Mutating a minibinder against a DUF4936 domain-containing protein

The binder covers a mostly helical surface on a DUF4936 domain-containing protein from Burkholderiales. Two helical stretches of the target form a largely nonpolar patch, with charged side chains at one end and a proline, a tryptophan and a loop at the other. Every structure and every verdict on binding here is computed, not measured.

Target sequence: MQMSQQWFIYYRIRAEDQAEVIQAVRAFQSALCERWPGLMAQVLRRADRQSELLTLMETYEFEPDRVADDPAWSAGGLPRDIEHAALTLAPWLQSARHTEEFVPCV

Starting binder, 71 residues: QRKKMSKKDKKFIKKAYDYFEAYQKGASKEELKKLFLEIFDFLKKNPLANPFATKNVLEYLEKEFKELFFN

In silico complex, binder last:
């Protein structure tokens, strides 16, 4: 019930592109949340500053009582869906997308 | 003044999003293969303005090619 994975994906973009990138990320996060019931997604910006580059972080997790039994989820479909959507970000990326997967501690 | 995104970059974004949408809607494997190849062929003829981004996308597409066409 509380064993859902959490995914954190971070990368660099140019500060001048911030508004467009965040809009694009929120658009595909909305589509992902429609596909994956109970999926919660956010996009965050690292608080550090004074750079032409910014670090964004996408977060994904399922609501505590919404562990998906969807075959696509159990076959790792969500990570693939995220990366398929993230192809739209490619022209803005200034670094690779770095993915970290975490599970709750028991 | 902000750098403008090229027309080629905008076209890439649209093709990438069309693939993502088709995948989300459960499109057939044949349609997904077609859309994937359109992205791949487009990028080969029209590298992204950022060469680092071009390299990263090509690496991803080659990996995804195995998943889509071998499985």
């Amino acid at each position: 019930m509380q064993m859902s994975q959490q995914w954190f994906i971070y990368y660099r973009i140019r500060a001048e592109d911030q508004a467009e990138v965040i809009q694009a990320v929120r658009a595909f996060q909305s589509a992902l949340c429609e596909r994956w019931p109970g999926l919660m997604a956010q996009v965050l910006r690292r608080a550090d500053r004074q750079s032409e580059l910014l670090t964004l972080m996408e977060t994904y997790e399922f609501e505590p009582d919404r562990v998906a039994d969807d075959p696509a989820w159990s076959a790792g479909g969500l990570p693939r869906d995220i990366e398929h959507a993230a192809l739209t970000l490619a022209p803005w990326l200034q670094s690779a997308r770095h993915t970290e997967e975490f599970v709750p501690c028991v | 003044q902000r750098k403008k995104m090229s027309k080629k970059d905008k076209k890439f974004i649209k093709k990438a999003y069309d693939y993502f949408e088709a995948y989300q809607k459960g499109a057939s494997k044949e349609e997904l293969k077609k859309l994937f190849l359109e992205i791949f062929d487009f990028l080969k003829k029209n590298p992204l303005a950022n060469p680092f981004a071009t390299k990263n996308v090509l690496e991803y597409l080659e990996k995804e090619f195995k998943e889509l066409f071998f499985n």

The binder's first helix lies along the patch, placing its Phe20 among target Phe28, Ala31, Leu32, His84 and Ala85. Its third helix reaches target Arg80, Glu83, His84 and Leu87. All mutations are in the binder. Each design is made from and compared with the current lead, the best design so far, which at first is the starting binder.

1. Mutating Tyr60 to Asn and Glu64 to Arg is predicted to impair binding. In the current lead, these third-helix residues hydrogen-bond to target His84, while Tyr60 rests on target Glu83 and Leu87 and Glu64 forms a salt bridge with target Arg80. The mutant cannot be placed reliably. Losing the ring and putting a positive charge beside an arginine could both contribute.

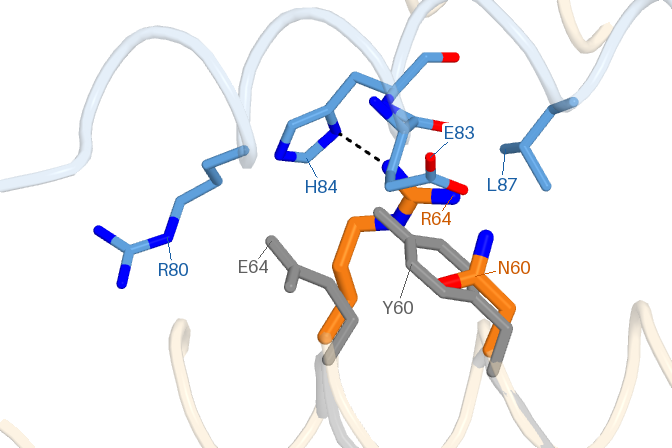
Tyr60 to Asn and Glu64 to Arg near target Arg80, Glu83, His84 and Leu87, with old side chains gray, new ones orange and target residues blue. Throughout, dashed lines are the polar contacts of just the one model drawn; some don't hold up in repeat predictions, and the text doesn't count them.

2. Asp18 to Glu with Asp41 to Asn leaves predicted binding about the same. These positions, in the first and second helices, have no lasting contact with the target before or after. Neither mutation is kept here.

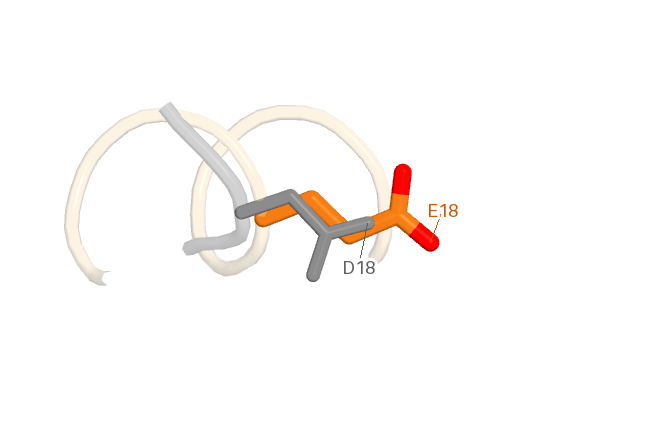
Asp18 to Glu, with no target residue near enough to draw.

3. Met5 to Phe with Asn56 to Glu is disfavored by the calculation. Met5, in the opening loop, rests on target Trp92, and Phe adds target Pro91. Position 56, in the third helix, only grazes the target either way. Binder Ile13 and Tyr17 lose target Thr88, and binder Phe20 loses target His84, suggesting that the pair disturbs how the first helix sits.

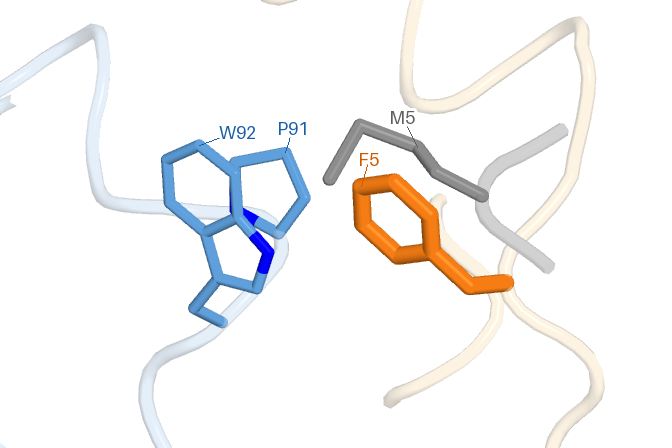
Met5 to Phe beside target Pro91 and Trp92.

4. Arg2 to Tyr is predicted to impair binding. This loop arginine brushes target Glu20, whereas tyrosine finds no regular partner, and binder Tyr23 gains a hydrogen bond to target Asp81. These small shifts do not explain the result.

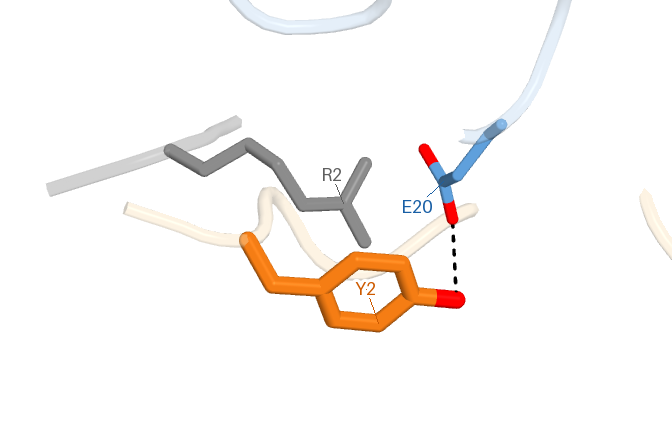
Arg2 to Tyr near target Glu20, with the old binder overlaid on the new pose.

5. Arg2 to Ser with Phe52 to Gln makes little difference to predicted binding. Ser2 meets target Asp17, while position 52, in the third helix, lets go of target Gln94 and Ser95. The aromatic contact with that loop seems dispensable, unless the serine compensates. The current lead stays.

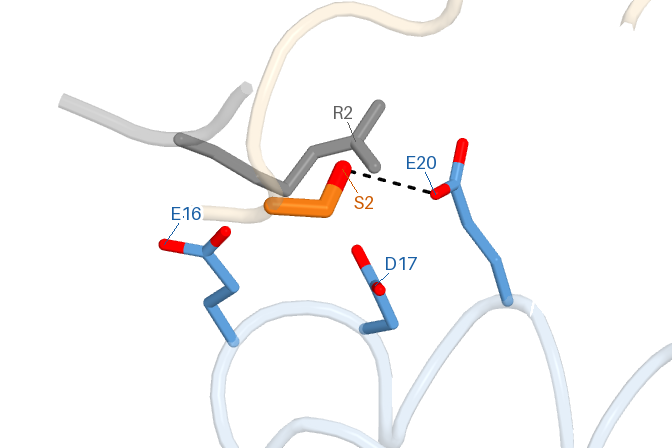
Arg2 to Ser near target Glu16, Asp17 and Glu20.

6. Gln1 to Asn is roughly neutral in the calculation. Glutamine has no settled contact, and the shorter amide merely skims target Glu16, as might be expected at a loose chain end. The current lead is unchanged.

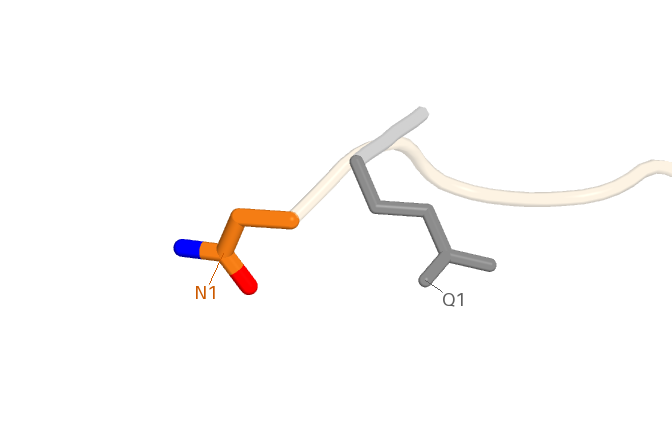
Gln1 to Asn, with no target residue within drawing range.

7. The calculation disfavors Gln24 to Glu. Gln24, in the first helix, lies against target Arg35, so a salt bridge might seem available, but the mutant yields no trustworthy pose. Target Asp81 and nonpolar side chains are also nearby, and they may make a negative charge costly.

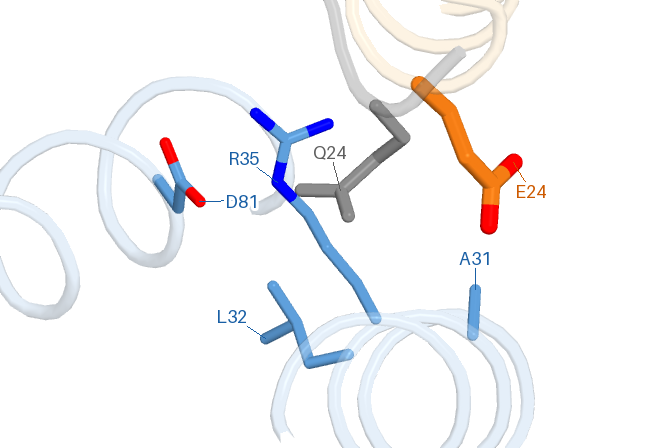
Gln24 to Glu beside target Ala31, Leu32, Arg35 and Asp81.

8. Met5 to Phe with Phe52 to Gln is predicted to impair binding. Met5 normally touches target Trp92, and Phe52 target Gln94 and Ser95, but the new arrangement is too uncertain to read. Phe5 also appears in the disfavored design 3, whereas Gln52 is tolerated in design 5, so suspicion falls on Phe5, although it is not tested alone.

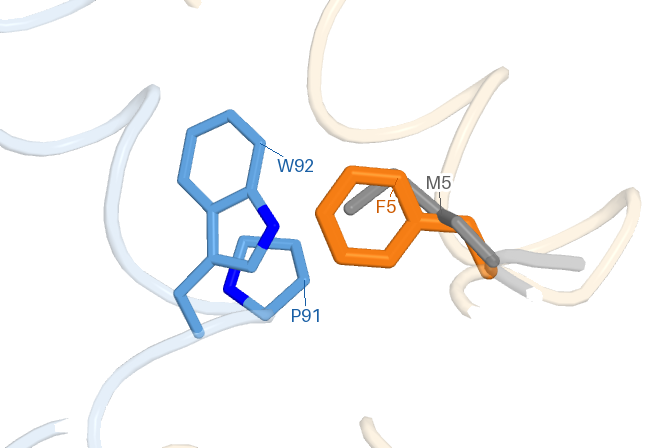
Met5 to Phe with target Pro91 and Trp92.

9. Gln1 to Asn with Gln24 to Leu is predicted to improve binding, and this design becomes the current lead. Asn1 stays free of the target and is neutral alone in design 6, which points to Leu24. Leucine keeps the contact with target Arg35 and adds target Ala31 and Asp81. Charged residues have nonpolar stems, and a leucine can plausibly nestle against them without the cost of burying a polar group of its own.

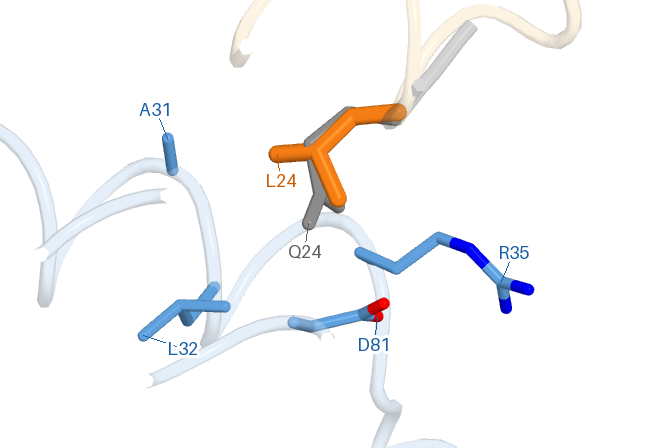
Gln24 to Leu among target Ala31, Leu32, Arg35 and Asp81.

10. Phe20 to Ile with Glu64 to Phe leaves predicted binding essentially level and is not adopted. Ile20 holds target His84 and Ala85 but no longer reaches target Phe28, Ala31 or Leu32. Phe64 trades glutamate's salt bridge and hydrogen bond for packing against target Arg80, Glu83 and His84. A gain at one site may offset a loss at the other.

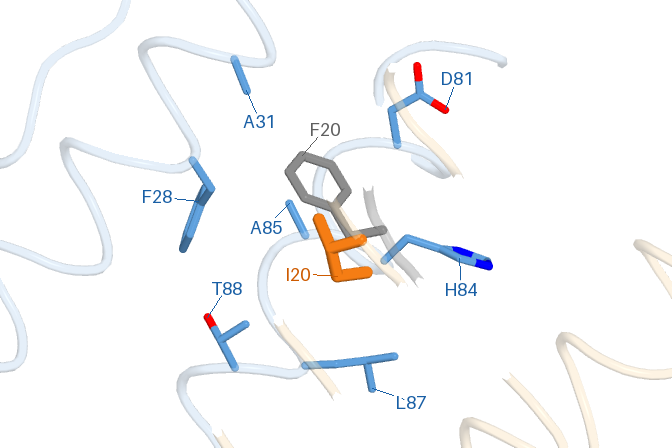
Phe20 to Ile amid target Phe28, Ala31, His84, Ala85 and their neighbors.

11. Phe20 to Trp with Ala53 to Tyr is disfavored by the calculation. Tyr53 reaches from the third helix to target Leu93 and Ala96, where alanine only grazed target Ala90. However, Trp20 loses target Leu32, and binder Leu24 loses target Ala31 and Asp81. The larger ring at 20 may crowd the patch, though either mutation could be responsible.

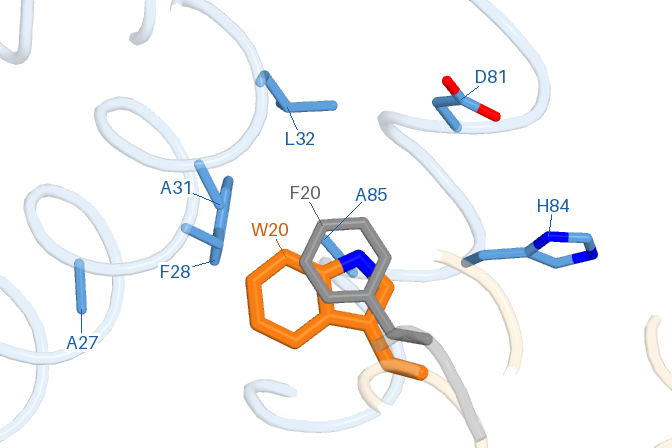
Phe20 to Trp with target residues including Phe28, Ala31, Leu32 and His84.

12. Phe20 to Tyr with Glu64 to His is predicted to impair binding greatly. Tyr20 loses target Ala31 and Leu32, and binder Leu24 again parts from target Ala31 and Asp81. His64 hydrogen-bonds to target Glu83 in place of the links to target Arg80 and His84. A hydroxyl in a nonpolar site and a missing salt bridge may each carry a cost.

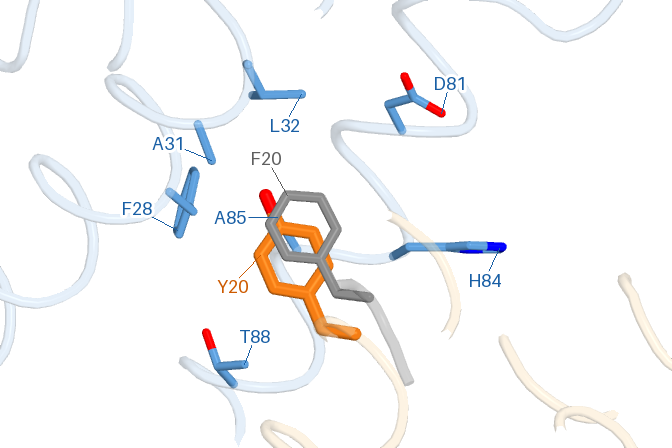
Phe20 to Tyr amid target Phe28, Ala31, Leu32, His84 and nearby residues.

13. The calculation strongly disfavors Phe20 to Lys with Leu24 to Val. Lys20 retains only target His84, and the shorter Val24 hardly reaches target Arg35, giving up target Ala31 and Asp81. The pair probably strips much of the cover from the nonpolar patch while bringing a charge to it.

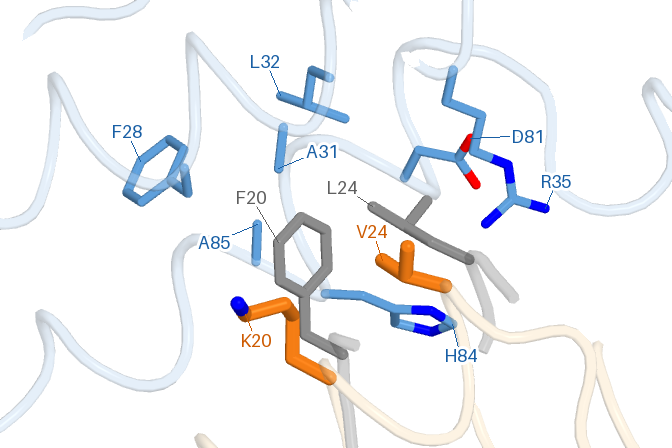
Phe20 to Lys and Leu24 to Val facing target Phe28, Ala31, Leu32, Arg35, Asp81, His84 and Ala85.

14. Asn1 to Glu with Phe20 to His is predicted to impair binding severely. No dependable pose emerges. Since Asn1 has no regular partner and Phe20 sits deep in the interface, the smaller, more polar histidine ring is the likelier cause.

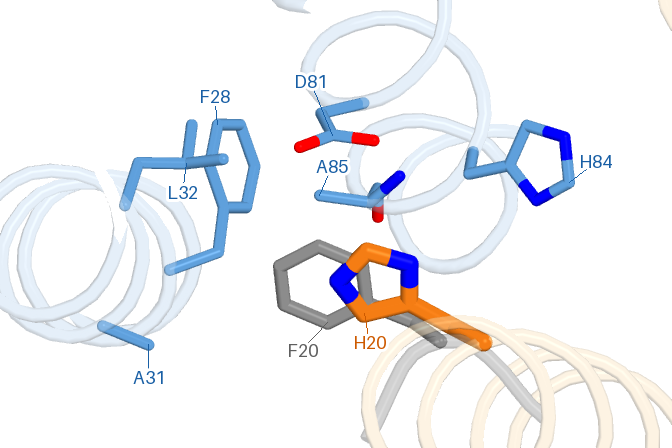
Phe20 to His with target Phe28, Ala31, Leu32, Asp81, His84 and Ala85.

15. Ile13 to Leu with Phe20 to Tyr is disfavored by the calculation. In the first helix, Leu13 keeps target Pro91 and exchanges target Trp92 for Thr88. Tyr20 and binder Leu24 lose the same partners as in design 12. That repetition beside a different second mutation suggests that the added hydroxyl fits poorly.

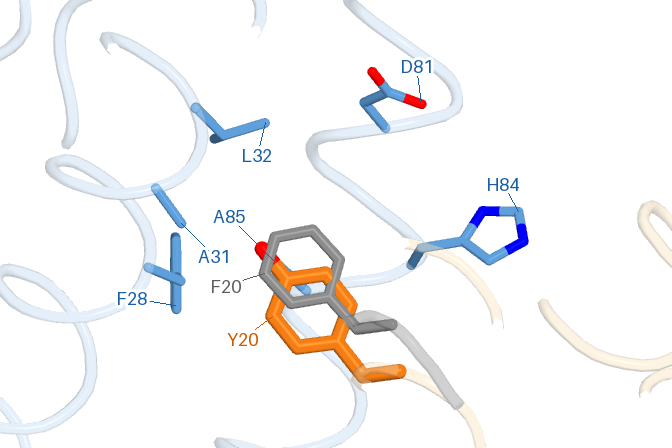
Phe20 to Tyr beside target Phe28, Ala31, Leu32, Asp81, His84 and Ala85.

16. Tyr17 to Asn with Leu24 to Gln is predicted to impair binding. Position 17, in the first helix, still touches target Thr88. Gln24 hydrogen-bonds to target Arg35 but lacks leucine's broader packing. This fits the preference inferred from design 9, although removing the Tyr17 ring may also matter.

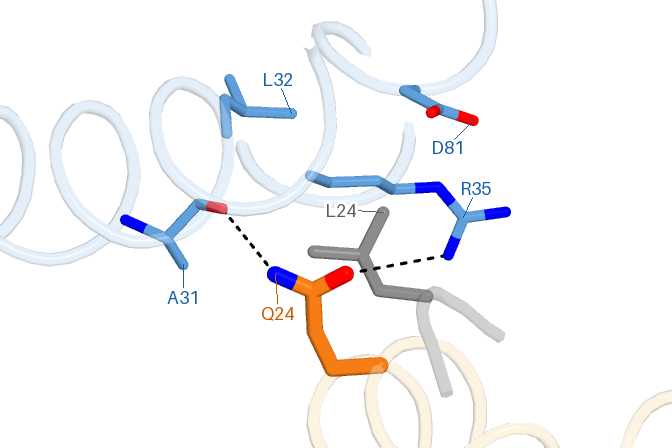
Leu24 to Gln near target Ala31, Leu32, Arg35 and Asp81.

17. Asp41 to Asn is predicted to improve binding greatly, giving a new current lead. Neither side chain engages the target from the second helix. Elsewhere, binder Arg2 gains a hydrogen bond to the backbone of target Glu16, and binder Tyr23 meets target Arg80. Removing a negative charge may act indirectly, but the contacts do not explain so large an effect. Context appears to matter, since design 2, which pairs this mutation with Glu18 in the starting binder, shows no gain.

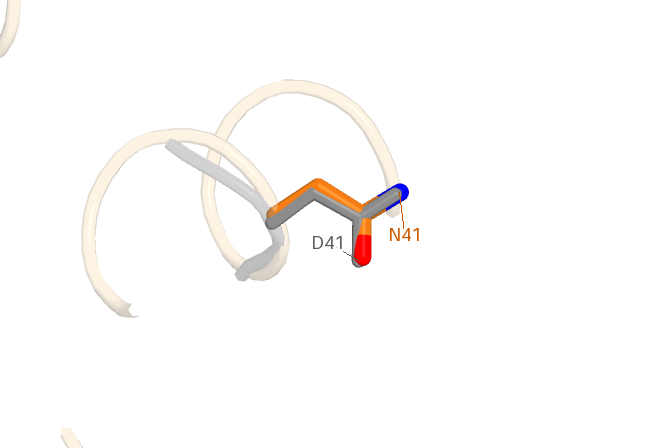
Asp41 to Asn, with no target residue close enough to show.

18. Asp9 to Glu with Leu48 to Val is strongly disfavored by the calculation. Position 9, in the first helix, touches target Pro91 either way. Leu48, in a loop, covers target Ala90 and Pro91, whereas valine scarcely reaches the proline. Lost nonpolar packing is a plausible cause, but these two conservative mutations are not separated.

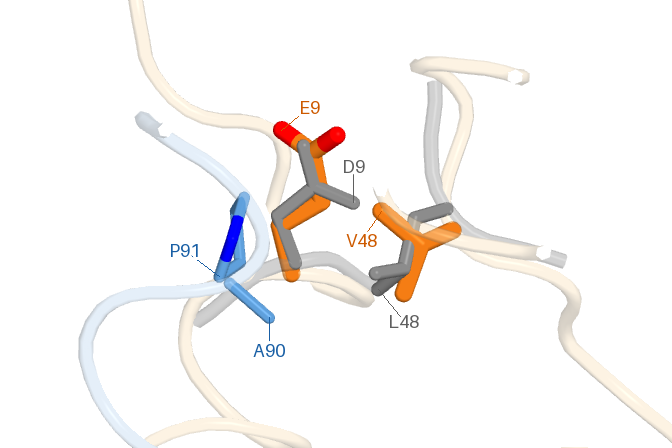
Asp9 to Glu and Leu48 to Val around target Ala90 and Pro91.

19. Arg2 to Ser with Ile39 to Leu is favored by the calculation, and both are kept. Ser2 gives up arginine's hydrogen bond to target Glu16 and salt bridge with target Glu20. Leu39, in the second helix, just reaches target Leu87, which isoleucine did not. Binder Met5, Leu24 and Tyr60 gain packing against target Pro91, Leu32 and His84, respectively. Closer seating may outweigh the lost polar links, though neither mutation can be credited alone.

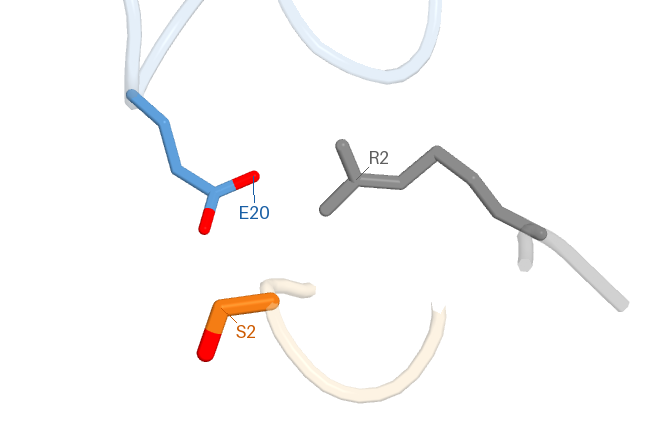
Arg2 to Ser near target Glu20, with the old binder superimposed on the new pose.

Design 19 is the best overall. It carries Gln1 to Asn, Arg2 to Ser, Gln24 to Leu, Ile39 to Leu and Asp41 to Asn. Its interface is modelled with confidence, and it is predicted to bind far better than the starting binder.

Final sequence: NSKKMSKKDKKFIKKAYDYFEAYLKGASKEELKKLFLELFNFLKKNPLANPFATKNVLEYLEKEFKELFFN

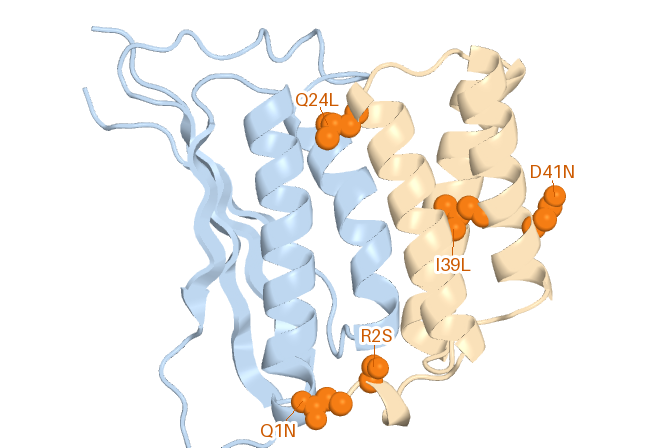
The whole final complex, with the target pale blue, the binder pale orange and side chains that differ from the start as orange spheres.

Against this target, the predictions favor a nonpolar pair on the binder's first helix: Phe20 over target Phe28, Ala31, Leu32, His84 and Ala85, and Leu24 extending toward target Arg35 and Asp81. Ile20 is tolerated alongside Phe64, but designs with Trp, Tyr, His or Lys at 20, each carrying a second mutation, are disfavored. That argues for avoiding extra bulk or polarity there. At 24, leucine appears preferable to glutamine, and glutamate is best avoided.

Around target Ala90, Pro91 and Trp92, the favored designs keep the binder's aliphatic Met5, Ile13 and Leu48, while those with a ring at 5 or a shorter side chain at 48 fare worse. On the third helix, they keep Tyr60 and Glu64 for hydrogen bonds to target His84 and a salt bridge with target Arg80. They also carry neutral Asn41 and the Ser2 and Leu39 pair, so positions with little or no direct contact deserve testing too.